Substitutions in a minibinder for an archaeal J domain-containing protein

The target is a J domain-containing protein from an archaeon.

Target sequence: MEQNIEVNGNKIFLKISPYSARLSIATYKRKAIDALAKIGIEQRYIDIQFGGGSGFRENSWAEMSWIVNGQEHKYRCDSQTKDVDNVAAIAQVIAQDSKAVRRGLKSFGQVMNQFRLDAPGTTPHQKTAREIIGVESYVNDMAYITFQYKQRAKELHPDSQNGDKEAMQKLNEALAELHKELNGDL

Starting binder sequence: SDEADQRAIESADGILAHLAEEDDDYSPASAILDIEDLIAGVNSSPDPDSRSSRVKRAYYRQRLREARAQ

The two are predicted to dock like this:
Amino acid sequence: MEQNIEVNGNKIFLKISPYSARLSIATYKRKAIDALAKIGIEQRYIDIQFGGGSGFRENSWAEMSWIVNGQEHKYRCDSQTKDVDNVAAIAQVIAQDSKAVRRGLKSFGQVMNQFRLDAPGTTPHQKTAREIIGVESYVNDMAYITFQYKQRAKELHPDSQNGDKEAMQKLNEALAELHKELNGDL
Amino acid sequence: SDEADQRAIESADGILAHLAEEDDDYSPASAILDIEDLIAGVNSSPDPDSRSSRVKRAYYRQRLREARAQ
């Protein structure tokens, strides 16, 4: 499947393999990290986040960020309805560019410029509690938010096929933050 | 049936072929990790004891042995 994606306001054409959704999120995260490592970016400078992957709202997204020479680079994918598919798409794009650098078809600078943020950034951007849960910014219905949280928790639970302990912890923190915000706790 | 078993094998083999094609530097170590993940996926599927699942698992185990021998 071919599609245009947007990286920092730039549209990029890519081909996503129909096989991308067959592995776990953990495996696609590893593949994305390994791809950047092959061109010299250390894992400690790489972050991969995802959220919103409920089937109810198609608000699924994944985002990979890394730091090179003090500058933040970012690639976000939200074209797929499932978080595993968005993470897999990121892994495929990064692997294709890593391969191109290793083969001399693109320079390291060309690839990094493609993903560099327009304004200087020294840390990854924080995602909002609503983004993590997968609801729109204007949603204030705590019953609806809790329903969406429960659907995500089933998918992310460590015992599930695509469970992710870190993502589950972030989901719990996001719910607690919205409870505080909307119920006036504190 | 033999036809269903062959379809299951072709499906599993197609996934492995795609993974190898995505990475021209695809090492035996990477293959081991990917195949282990695919086996885990079969084991956690809705019907892990179906004939299709048993055939896929057996095929992945053979490919895992081959990757470990390299």

All structures and binding outcomes here are computed predictions, not experimental measurements.

The variant E22Q+L33Q is predicted to diminish binding relative to the starting design. Binder E22, in helix 1, only grazes target S17, Q92 and K99, while binder L33, in helix 2, packs against target R30. Glutamine removes a negative charge at one site and a hydrophobic surface at the other. Either could matter, but the variant cannot be placed reliably on the target.

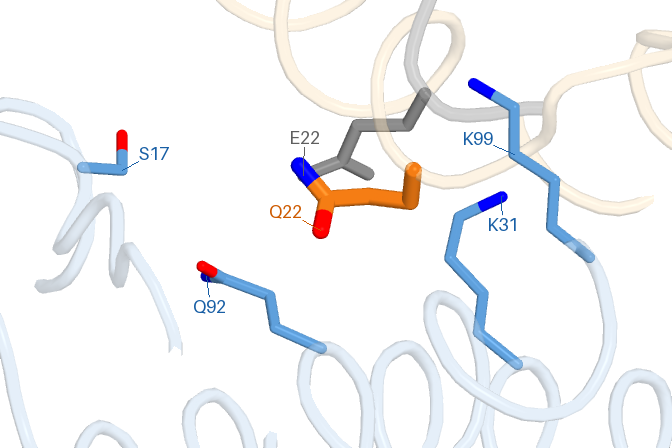
Binder E22Q near target S17, K31, Q92 and K99, with the old side chain gray, the new one orange and target residues blue. Here and below, any dashes link polar atoms that lie close in one sampled model; the text goes by what most predictions agree on, which may be fewer bonds.

With D23E+L38F, predicted affinity decreases. The binder's loop residue D23 forms a salt bridge with target K38, and its helix 2 residue L38 rests against target L23. Both substitutions keep the chemistry but add size, which may spoil the fit, though the variant's pose is too uncertain to tell.

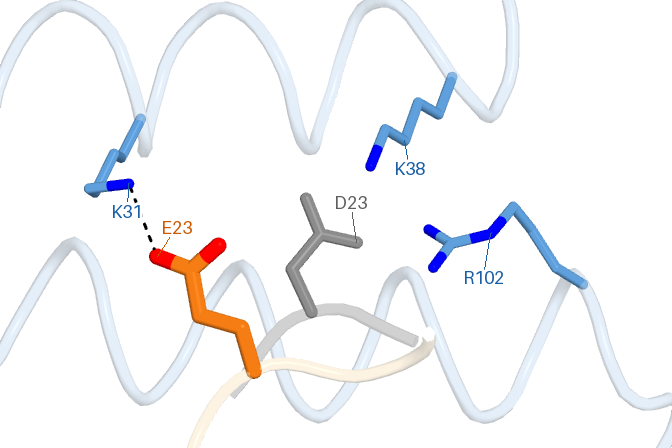
Binder D23E with target K31, K38 and R102.

D34P+G41S ranks lower than the starting design and has no dependable pose. In helix 2, binder D34 forms salt bridges with target R30 and K31, whereas binder G41 makes no lasting contact. Proline removes the charge and tends to break helices, making it the likelier cause.

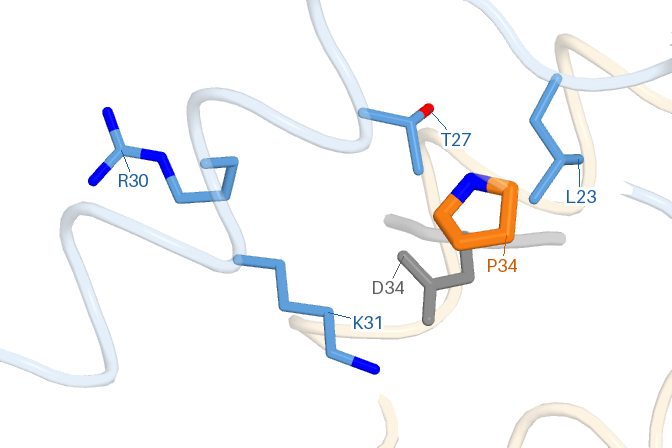
Binder D34P with target L23, T27, R30 and K31.

L19V+E22K+L33N+S44G is a far poorer predicted binder, with no trustworthy pose. It shortens the binder leucines that touch target L23 and R30, and puts a positive charge at a position near target K99. Binder S44 has no stable contact, but glycine may loosen helix 2. These effects cannot be separated.

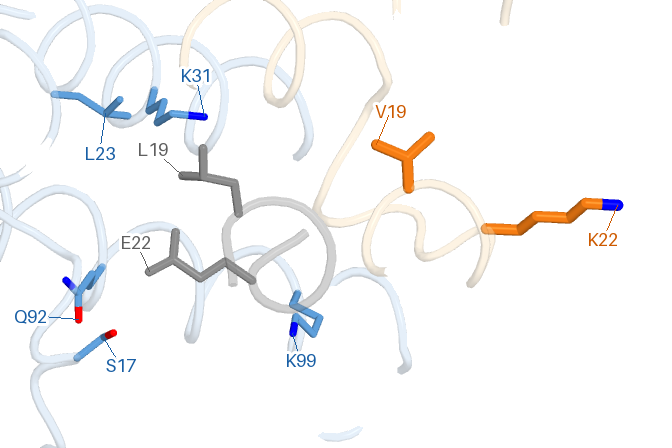
Binder E22K and L19V, laid onto the earlier design's pose, with target S17, L23, K31, Q92 and K99.

S11A+G14A+Y26R+G41R is predicted to boost binding and becomes the best design so far. Where glycine had no steady contact, binder R41 hydrogen-bonds to the backbone of target R22 and lies against target R22 and L23. Binder R26, like the tyrosine before it, only skims the target. The alanines give up faint contacts with target R22 and Y19 but may stabilize helix 1.

The pose also shifts: binder E21 gains a salt bridge with target K15, binder E22 hydrogen-bonds to target Q92, and binder D23 loses target K38. R41 is a plausible contributor, though no substitution is tested alone.

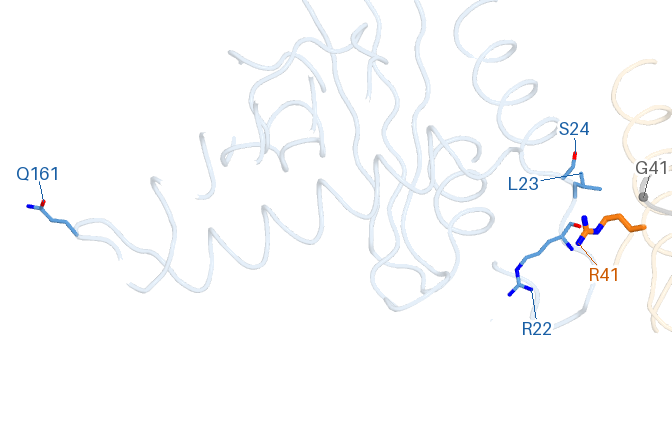
Binder G41R with target R22, L23, S24 and Q161.

Built on that design, H18Q+S30T+L33A+R41A has much lower predicted affinity. In helix 1, binder Q18 keeps contact with target S17 but loses histidine's hold on target K15 and I16. Binder T30 drops serine's hydrogen bond to target R30, and the alanines at 33 and 41 scarcely reach target R30 and R22. The pose moves, and the combined losses probably outweigh the salt bridges gained elsewhere.

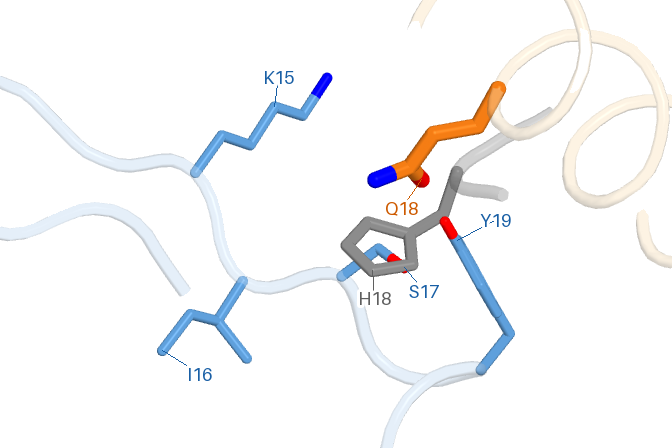
Binder H18Q with target K15, I16, S17 and Y19.

For D37L+L38H, predicted affinity falls sharply and no reliable pose emerges. Binder D37, in helix 2, hydrogen-bonds to target S24 and T27, which a leucine side chain cannot do. Histidine at 38 also puts a polar ring where leucine met target L23. The pair seems to invert the polar and nonpolar pattern this patch prefers.

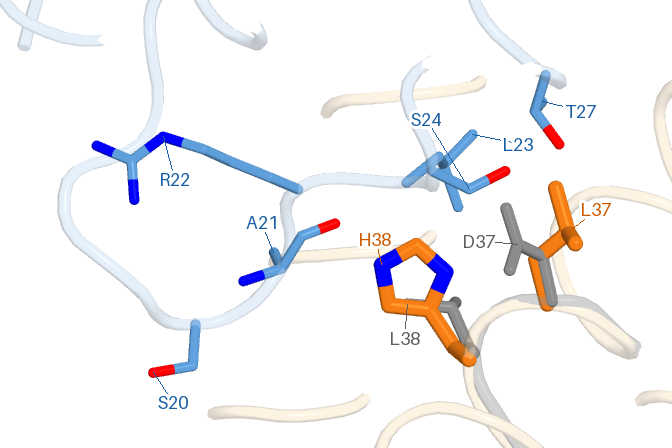
Binder D37L and L38H, laid onto the earlier design's pose, with target S20, A21, R22, L23, S24 and T27.

D2S+D34L ranks far below the best design so far, and its placement is uncertain. Binder D2, at the start of helix 1, makes no regular contact with the target. Leucine at 34 suits a helix but, like proline, cannot pair with target R30 and K31, which suggests that the aspartate's charge matters.

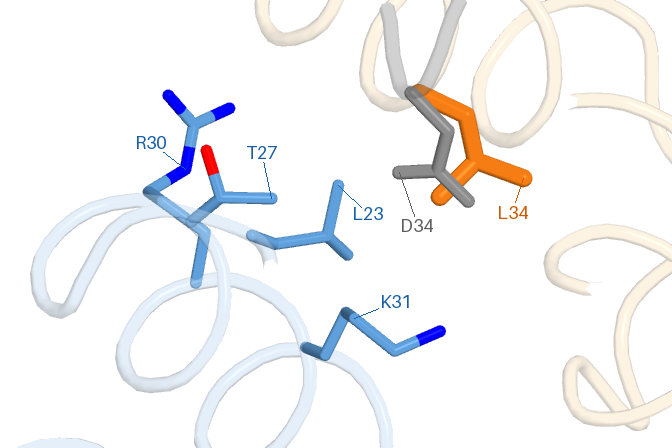
Binder D34L with target L23, T27, R30 and K31.

E21F+D23E is a poorer predicted binder. Phenylalanine at 21, in helix 1, gives up the salt bridge with target K15 and finds no replacement. Binder E23 retains aspartate's bridge to target K31, yet the neighboring binder D24 and D25 lose theirs to target K99 and K38. The longer side chain may unsettle the loop.

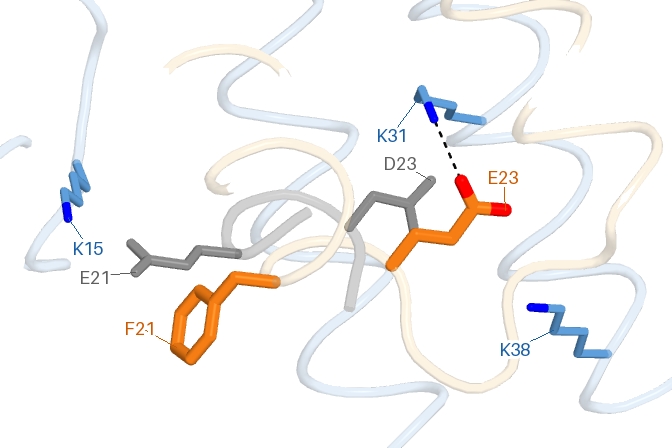
Binder E21F and D23E with target K15, K31 and K38.

D25S+R41M is predicted to diminish binding. In the binder's loop, serine still reaches target K38 and R102, but through hydrogen bonds in place of salt bridges. Methionine lies against target L23 and S24 without arginine's hydrogen bond to the target R22 backbone. Both trades plausibly cost something, despite new salt bridges from binder D23 and D24.

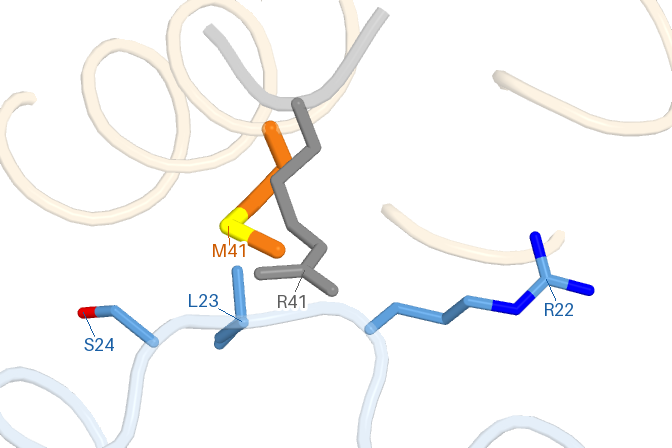
Binder R41M with target R22, L23 and S24.

With A14Y+R41P, predicted affinity decreases steeply. Binder Y14 gains packing against target Y19, but binder P41, while still touching target R22, loses the backbone hydrogen bond and the contact with target L23. Proline may also distort helix 2: the pose shifts, and binder D37 lets go of target L23 and the S24 backbone.

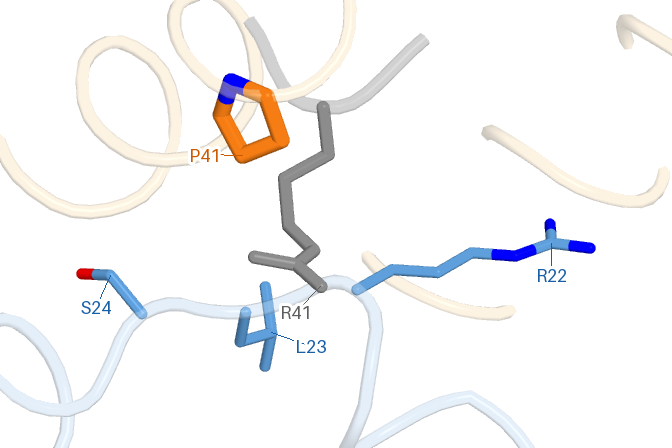
Binder R41P with target R22, L23 and S24.

E22G+R26Y ranks much lower, without a credible pose. Glycine removes the side chain that hydrogen-bonds to and leans on target Q92, and may weaken helix 1. Position 26, which only brushes target K31 and K38, returns to its original tyrosine. The glycine looks more costly, but this is unproven.

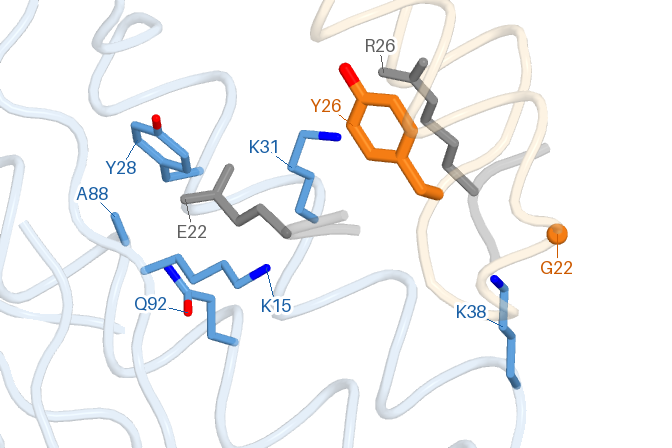
Binder E22G and R26Y, laid onto the earlier design's pose, with target K15, Y28, K31, K38, A88 and Q92.

With E10D+E22V, predicted affinity increases, and this variant becomes the best design so far. Binder position 10, in helix 1, stays clear of the target. Valine at 22 keeps the packing against target Q92, so the hydrogen bond appears dispensable. Binder A11 and A14 now meet target Y19, and binder I15 meets target L23, which binder D37 and L38 leave. A snugger fit of helix 1 may explain the gain.

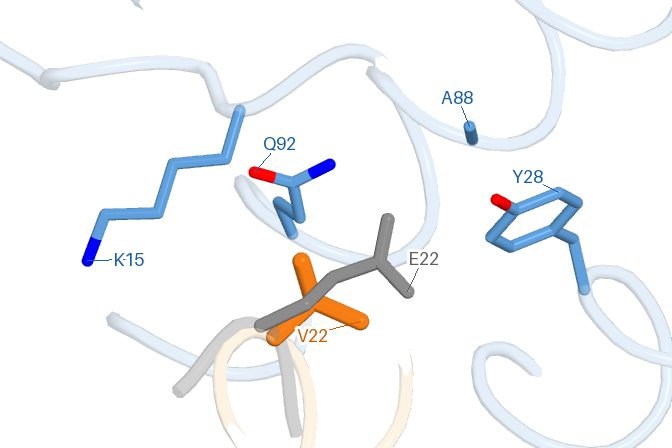
Binder E22V with target K15, Y28, A88 and Q92.

Added to that design, D2P+K56T ranks higher and is carried forward. Binder K56, in helix 3, sits close to the likewise positive target R22, and threonine probably relieves that repulsion without making a contact itself. Position 2 remains off the interface, and proline is usually tolerated at the start of a helix. The gain comes despite binder S30 losing its hydrogen bond to target R30.

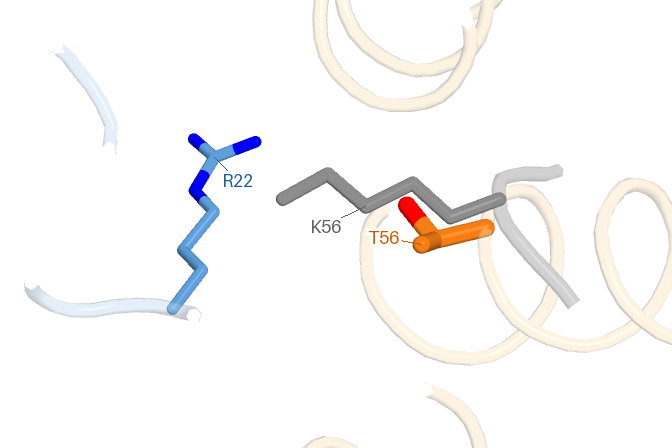
Binder K56T with target R22.

V22M+D24L has lower predicted affinity than the best design so far. Binder M22 spreads beyond target Q92 to Y28, K31, A91 and A95. Binder L24 trades a salt bridge with target K99 for packing against target A35, K38, S98 and K99. Meanwhile, binder A14 and H18 lose touch with target Y19 and I16. The added packing seemingly fails to repay the lost charge pair and helix 1 contacts.

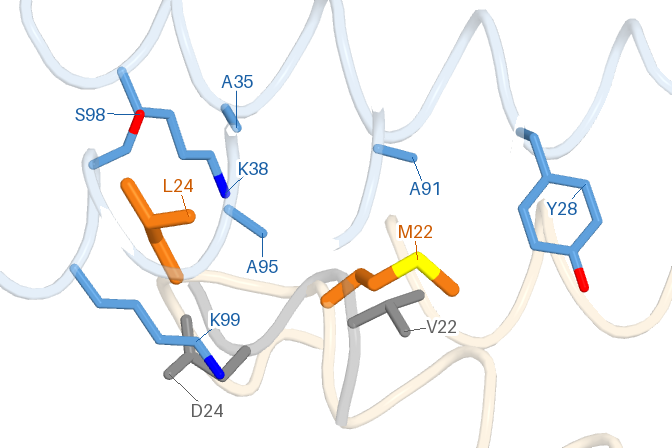
Binder V22M and D24L, with the old binder laid onto the new pose, beside target Y28, A35, K38, A91, A95, S98 and K99.

The best design overall carries D2P+E10D+S11A+G14A+E22V+Y26R+G41R+K56T. It is a far better predicted binder than the starting design, and its interface is modelled with confidence.

Final binder sequence: SPEADQRAIDAADAILAHLAEVDDDRSPASAILDIEDLIARVNSSPDPDSRSSRVTRAYYRQRLREARAQ

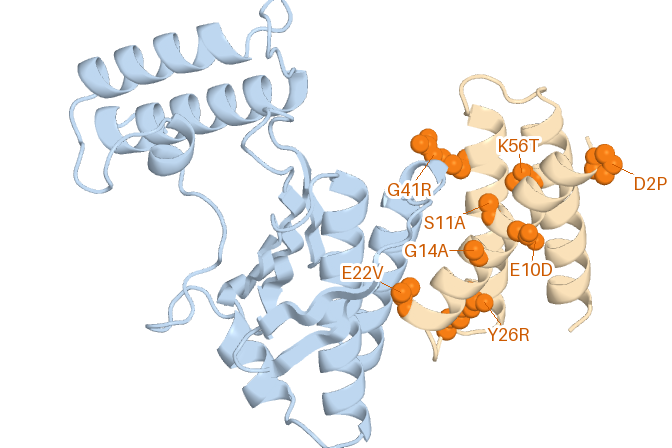
The final complex, with the target pale blue, the binder pale orange and side chains that differ from the start as orange spheres.

The predictions favor a binder that meets this target's positive residues with acidic ones: binder E21 for target K15, D23 for K31, D24 for K99, D25 for K38 and R102, and D34 for R30 and K31. Binder D37 adds a salt bridge with target R30 and a hydrogen bond to target T27.

Along helix 1, they favor small or aliphatic side chains: binder A11, A14, I15 and L19 cover target Y19, L23 and Y28, and a compact V22 sits on target Q92. Binder H18 packs on target I16 and S17 and hydrogen-bonds to target Y28. In helix 2, they favor leucine at 33 against target R30, and arginine at 41, which in the final model rests on target R22 and bonds to the backbone of target A21.

The predictions argue against trading salt bridges for hydrophobic bulk, lengthening binder D23, placing proline within helix 2 and keeping lysine at binder position 56 near target R22. Because every variant combines substitutions, each preference for a single position remains an inference.